The target is an Actinomycetes protein of the polyketide cyclase/dehydrase/lipid transport family, possibly a single domain of it. Its site combines a helical surface, neighbouring loops and a largely hydrophobic pocket lined by strands.

Target sequence: MATVRVEAFVDVTAERAWEAIADVGAVHERLLPGRVVAAEIDGDLRTLTMPGGARIRERIVAVDHELRRLAYSVIDGQALPLTYHHAAFQVVEGDGRTRIVWTTDLLPDALAPAVRARVERGILELKAVLEAAA

Starting minibinder: HLNLEGLTPAERRKAQQREARKTIPALVAIYEVLQAIDRAAGGKDKRAQRGRRILEEIIALIAEIYYPDAFV

Modelled complex:
Amino acid sequence: MATVRVEAFVDVTAERAWEAIADVGAVHERLLPGRVVAAEIDGDLRTLTMPGGARIRERIVAVDHELRRLAYSVIDGQALPLTYHHAAFQVVEGDGRTRIVWTTDLLPDALAPAVRARVERGILELKAVLEAAA
Amino acid sequence: HLNLEGLTPAERRKAQQREARKTIPALVAIYEVLQAIDRAAGGKDKRAQRGRRILEEIIALIAEIYYPDAFV
Repeated sequence: MATVRVEAFVDVTAERAWEAIADVGAVHERLLPGRVVAAEIDGDLRTLTMPGGARIRERIVAVDHELRRLAYSVIDGQALPLTYHHAAFQVVEGDGRTRIVWTTDLLPDALAPAVRARVERGILELKAVLEAAA
Repeated sequence: HLNLEGLTPAERRKAQQREARKTIPALVAIYEVLQAIDRAAGGKDKRAQRGRRILEEIIALIAEIYYPDAFV
């Protein structure tokens, strides 16, 4: 089991950052413009359509408005051959600043550096998208 | 007129991605063999540990080249 954690400060309020993250059916517009074509919600399942038509299926594990924490798992359609995936975004407010923490637990361990490289780029892209929407 | 090489750049990219998708699990399998060898040695097999680090780098490079936008 491997854990990857990345963080970024974002120049928006914690409330605005959380509103964008918690709107799970709008992920393709609010968090991943240009990366995801469509998002569909059916109960706790989210299906993403990628630009080439590939489908990614996710389980929305928790949307916790008090903790400002979204937990999710990609369960099917990943390009990387993960056998376990559980991730979370948490919005943390402190000292007048907003910070987003992104954690990913995964198997097999061999894929941890590939996942780290992707999420390191991804958290910076998320920061840019959130700040542009402000 | 026939193109005897057969593939457009886009078709070649997709074919390469399909091969990378097959290749990554094979590299993971080798990594896991080295992990088992090191575990049997009580976590003290430095050559197995080095081999795993090399495989991690190769896997990460393949993922970066062919799946830079992989969803996680």

The 72-residue binder lays two helices against the target and extends its C-terminal loop toward the pocket. All structures and outcomes here are predictions, with no affinity measurements behind them. Each design is made from, and compared with, the baseline, meaning the best sequence so far.

## Design 1: A60→V

Binder A60, in the second helix, rests against target P113 and A114. Swapping it for valine is predicted to be tolerated, and the baseline stays. Valine meets the same residues, so its extra carbons seem to find room but nothing new to hold.

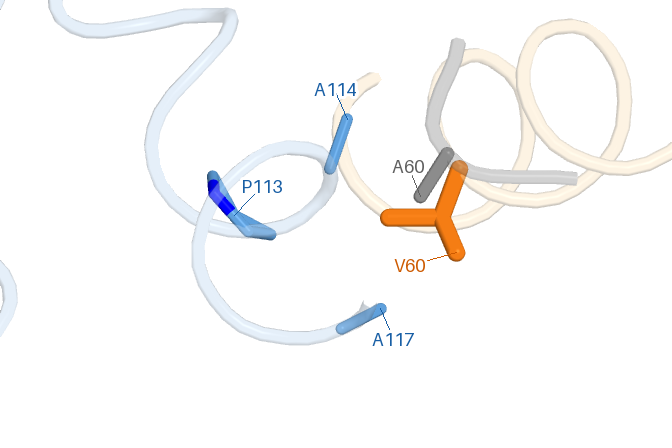
A60→V beside target P113, A114 and A117, with the old side chain gray, the new one orange and target residues blue. These views use one predicted model apiece and draw its polar contacts as dashes; some don't hold up in repeat predictions, and the text doesn't count them.

## Design 2: E56→D

One turn earlier, binder E56 lies against target A110 and P113. With aspartate here, the design ranks lower and is set aside. D56 keeps P113 but loses A110. Since the charge is unchanged, the likely cause is the shorter reach of the side chain.

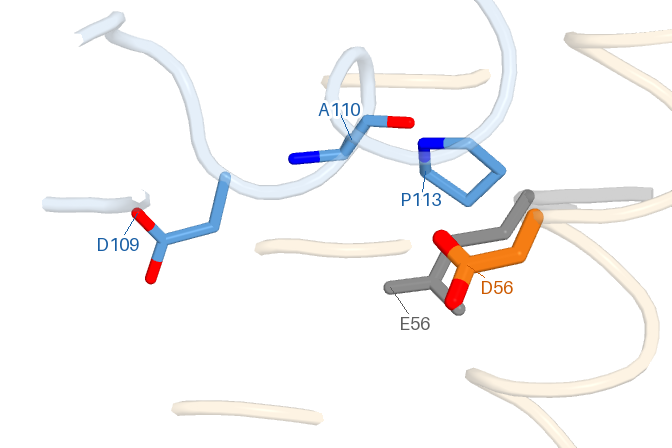
E56→D with target D109, A110 and P113.

## Design 3: F71→W and V72→A

In the binder's terminal loop, F71 sits among target L32, L48, I56, E58 and V74. Binder V72 touches target W102 and R118 and makes backbone hydrogen bonds to target Y72 and H85. The double swap ranks about level with the baseline and is not kept.

W71 trades target V74 for R35, V36 and M50 and hydrogen-bonds to E58, while A72 loses target W102 and Y72. Binder A63 and E64 gain polar links to target R118, but binder D69 loses its salt bridge to target R35. Gains and losses may cancel.

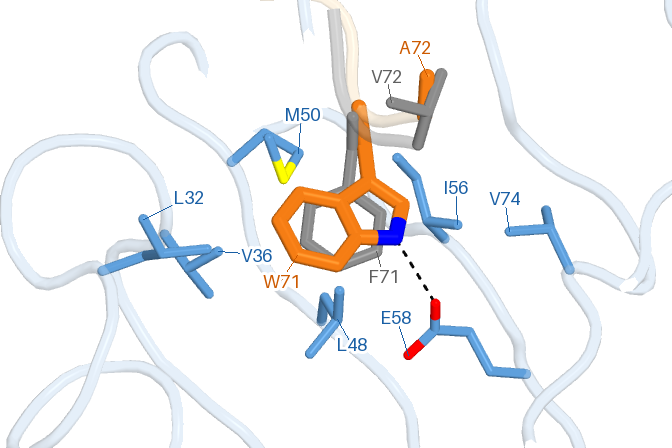
F71→W and V72→A with target L32, V36, L48, M50, I56, E58 and V74.

## Design 4: P25→M

Binder P25, in the first helix, touches P81 in a target loop. With methionine in its place, predicted affinity rises, and this becomes the baseline.

M25 still meets P81, and binder R21 now also touches that proline and hydrogen-bonds to the backbone of target A79. Proline lacks the amide hydrogen that a regular helix uses, so removing it may let this stretch settle better against the target.

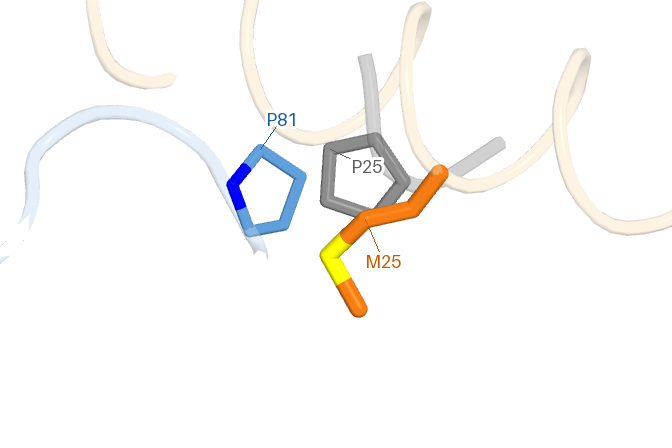
P25→M beside target P81.

## Design 5: M25→E

The binder's new methionine, lying against target P81, is swapped for glutamate. The ranking hardly moves, and M25 stays. Glutamate keeps the P81 contact. That such different side chains serve about equally suggests the earlier gain owes more to removing proline than to methionine's hydrophobicity.

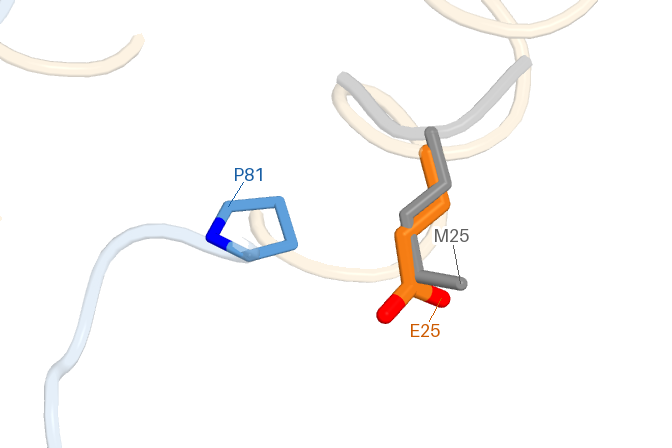
M25→E beside target P81.

## Design 6: I24→L and E32→W

In the binder's first helix, I24 contacts target P81, while E32 only grazes target P108. With both swapped, the design is less likely to bind, by the model, and is dropped.

L24 retains P81, W32 settles against P108, and binder Y67 gains target L80. These contacts do not explain the decline, and neither swap can be singled out.

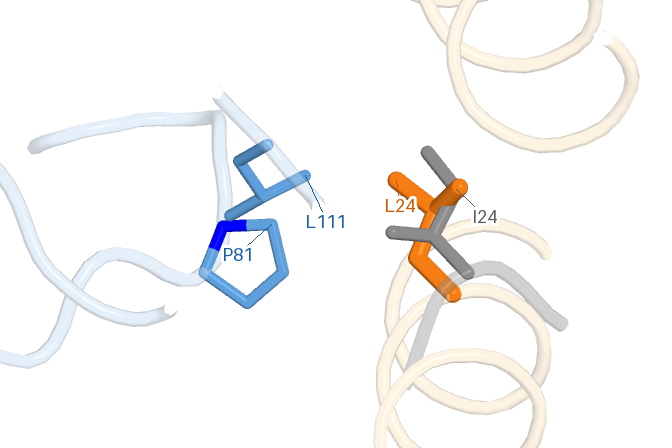
I24→L with target P81 and L111.

## Design 7: A70→K

Binder A70, in the terminal loop, makes a backbone hydrogen bond to target R118. Lysine here is predicted to be damaging, so alanine stays.

K70 only brushes target R35 and R118. The hydrogen bond is gone, as is the backbone bond from binder P68 to target R121. A long, positive side chain probably fits poorly near these arginines and displaces the loop.

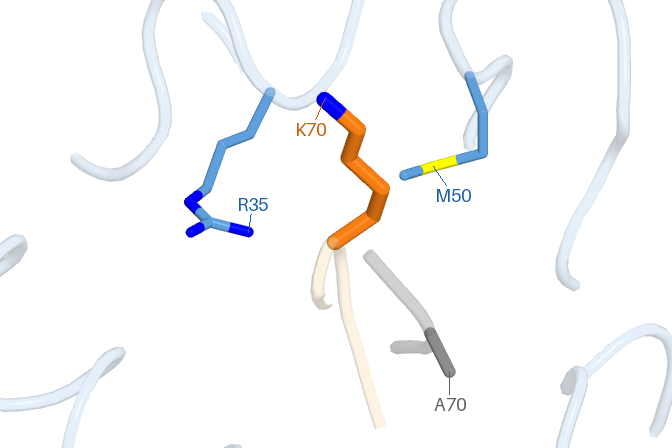
A70→K near target R35 and M50, with the old binder laid onto the new pose.

## Design 8: Y31→H and A63→L

Binder Y31, in the first helix, lies over target D109 and A110, while A63, in the second, scarcely reaches target L80 and A114. Together the swaps leave predicted affinity about the same, and the baseline stands.

H31 keeps the tyrosine's partners, and L63 makes a backbone hydrogen bond to target R118. Losses elsewhere may offset this: binder I24 leaves target P81, binder V28 leaves A110, and binder P68 loses its bond to target R121.

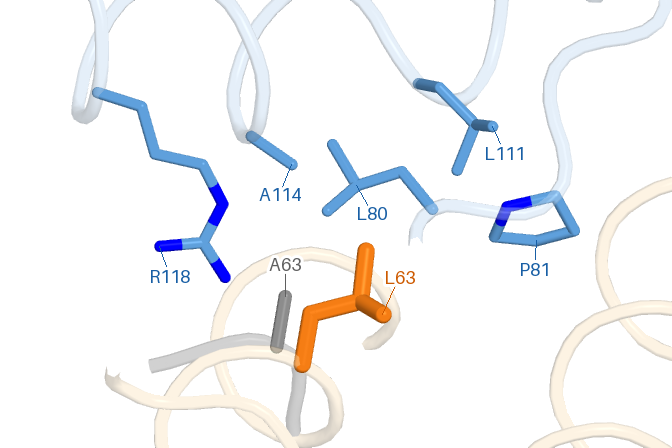
A63→L with target L80, P81, L111, A114 and R118.

## Design 9: Y67→F

Binder Y67, in the terminal loop, touches target A79, and the swap removes only its hydroxyl. The design ranks higher and becomes the baseline, carrying M25 and F67.

F67 contacts target L80 as well as A79 and makes a backbone hydrogen bond to target R118. Binder A70 also comes against L80. A wholly nonpolar ring plausibly sits more easily on this hydrophobic patch and helps seat the loop.

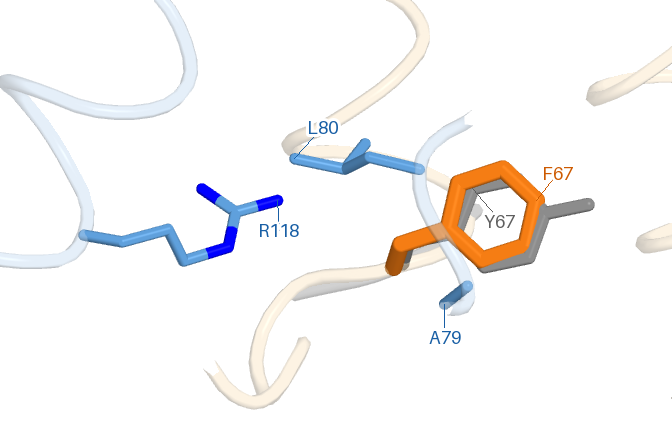
Y67→F with target A79, L80 and R118.

## Design 10: Q35→T and F67→D

Binder Q35, in the first helix, hydrogen-bonds to target D109, and binder F67 covers target A79 and L80. With both replaced, predicted affinity falls sharply, and neither swap is kept.

The shorter T35 makes no lasting contact. D67 keeps A79 and the backbone bond to target R118, but both it and binder A70 lose L80. Binder F71 exchanges target E58 and V74 for M50, and binder D69 gains a backbone bond to target R35. The lost D109 bond and a charge on a nonpolar patch could each contribute.

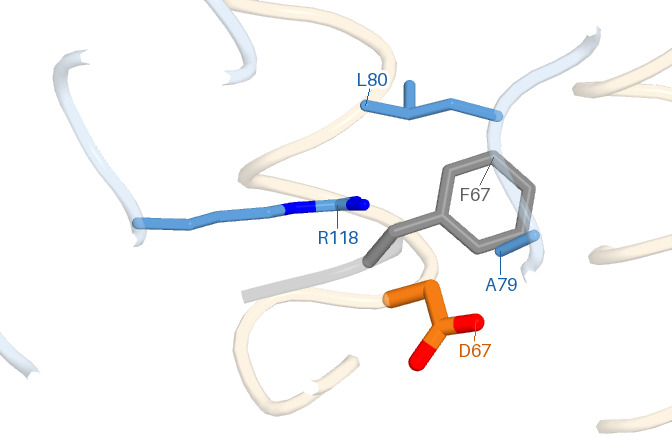
F67→D with target A79, L80 and R118.

## Design 11: R52→M and F71→L

Binder R52, in the second helix, has no persistent partner on the target, whereas F71 occupies the pocket formed by target L32, L48, I56, E58 and V74. The pair of swaps is predicted to be advantageous, and both join the baseline.

M52 also stays clear of the target, and L71 touches just target M50 and I56. Target R118 gains a backbone bond with binder A70 but loses its links to binder A63, E64 and F67. This sparser interface does not explain the gain. Leucine may fit with less strain, or methionine may benefit the binder's own fold, but their effects cannot be separated.

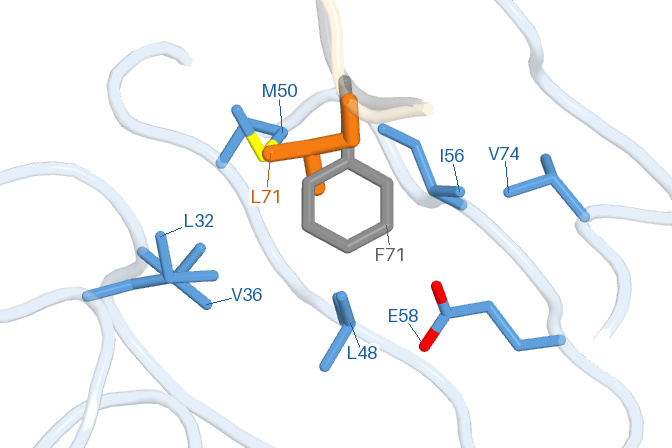
F71→L with target L32, V36, L48, M50, I56, E58 and V74.

## Design 12: Y31→E and E56→D

Binder Y31 covers target D109 and A110, and binder E56 meets target A110 and P113 from the other helix. The design with both swaps ranks worse and is discarded.

E31 loses D109, and D56 again loses A110. Binder Q35 gives up its bond to D109 and binder A60 leaves P113, although binder V28 gains target L111. E56→D is unfavorable alone and may suffice to explain the result, but repulsion between E31 and D109 could add to it.

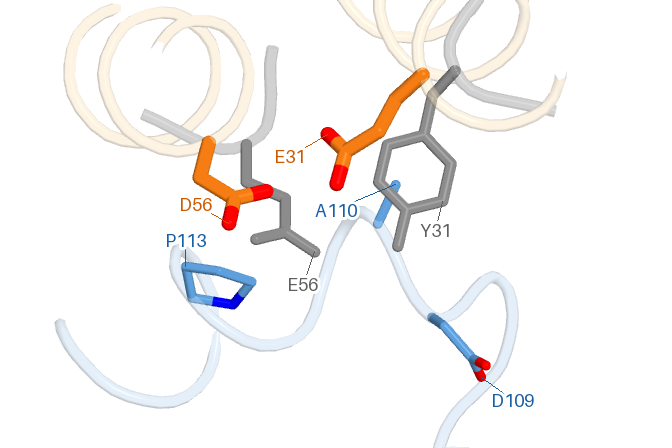
Y31→E and E56→D with target D109, A110 and P113.

## Design 13: L71→W

Binder L71, in contact with target M50 and I56, gives way to the much larger tryptophan. The design is about as likely to bind, by the model, so leucine stays.

W71 adds target L32, V36, L48 and Y72 and a hydrogen bond to E58. Target R118 returns to binder A63, E64 and F67 at the expense of A70, and binder A60 loses target A114. The pocket appears to accept a large ring without rewarding the extra filling.

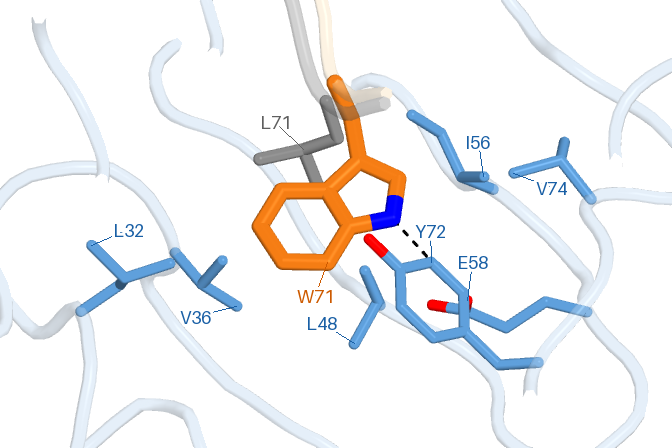
L71→W with target L32, V36, L48, I56, E58, Y72 and V74.

## Design 14: R39→H

Binder R39, in the first helix, makes only glancing contact with target D109. Histidine is predicted to be tolerated, and the baseline is unchanged. H39 has no stable contact with the target, which suggests that the arginine contributes little despite the opposite charge nearby.

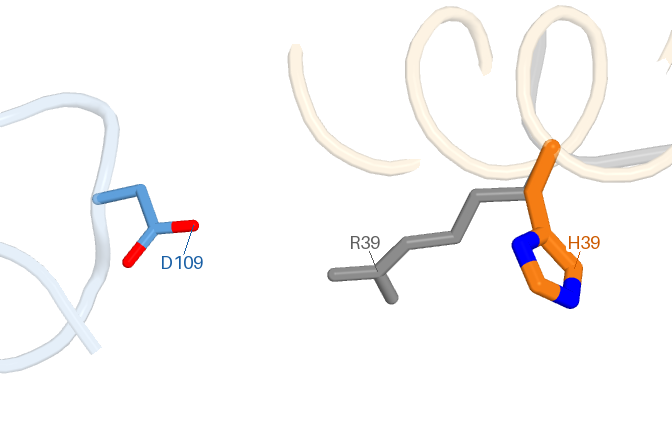
R39→H near target D109.

## Design 15: V28→F and V72→Y

Binder V28, in the first helix, sits against target P108 and A110. The binder's last residue, V72, now touches target V115 and makes a backbone bond to target Y72. With both valines enlarged to aromatics, the design ranks far lower and is rejected.

Both new residues keep those contacts, and the tyrosine adds target L80, L82 and R118. However, binder R21, Q35 and F67 lose their hold on target P81, D109 and L80, respectively. Bulk at either position, or both, may push the binder out of register.

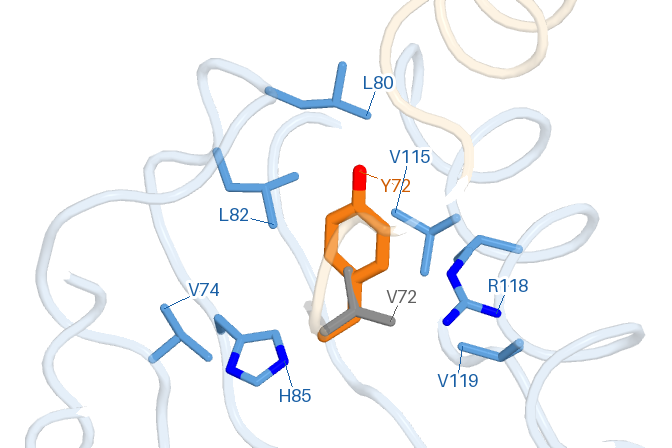
V72→Y with target V74, L80, L82, H85, V115, R118 and V119.

## Design 16: P68→L and L71→W

Binder P68 makes backbone hydrogen bonds to target R118 and R121, and binder L71 touches target M50 and I56. Predicted affinity falls with the two swaps, and the baseline holds.

L68 keeps its bonds and leans on R121, while W71 again spreads through the pocket. Binder A63, F67 and V72 gain backbone bonds, but binder A70 loses target L80 and R118. Since L71→W alone is tolerated, the cost probably comes from P68→L, by itself or in combination. Proline's rigid ring may help hold the loop in shape.

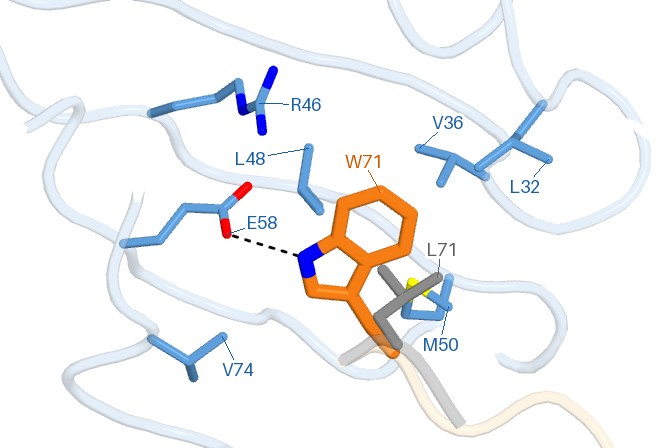
L71→W with target L32, V36, R46, L48, M50, E58 and V74.

## The complex and its preferences

Design 11 is the best of the series and ranks far better than the start. It carries P25→M, R52→M, Y67→F and F71→L, and its interface is predicted with confidence.

Final sequence: HLNLEGLTPAERRKAQQREARKTIMALVAIYEVLQAIDRAAGGKDKRAQRGMRILEEIIALIAEIYFPDALV

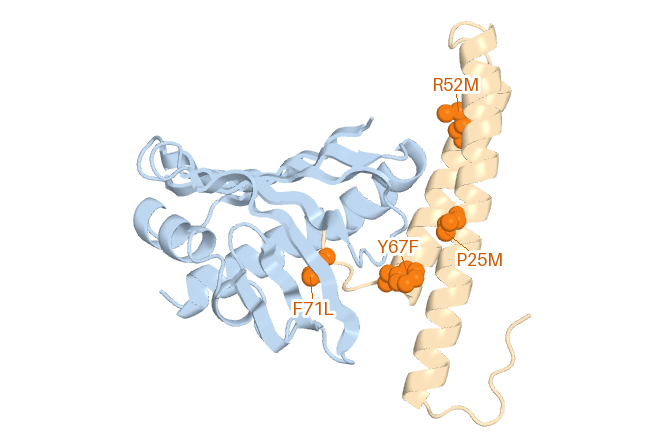
The final complex, with the target pale blue, the binder pale orange and side chains that differ from the start as orange spheres.

Along the binder's helices, the predictions favor V28, Y31, Q35, E56 and a small residue at 60 against the target surface from P108 to A114, with Q35 and E56 supplying reach. Binder R21, I24 and residue 25 gather around target P81, where methionine or glutamate at 25 does better than proline.

In the binder's terminal loop, they favor a nonpolar ring at 67 against target A79 and L80, with proline at 68 and a small residue at 70 where the backbone bonds to target R118 and R121. Binder D69 pairs with target R35. Position 71 suits a hydrophobic side chain, with leucine serving as well as tryptophan, and a compact valine ends the chain.

The predictions argue against shortening binder E56 or placing lysine at 70. On the less certain evidence of paired swaps, they also discourage acids at 31 and 67, a shorter residue at 35, leucine at 68, leucine at 24 together with tryptophan at 32, and aromatics at both 28 and 72.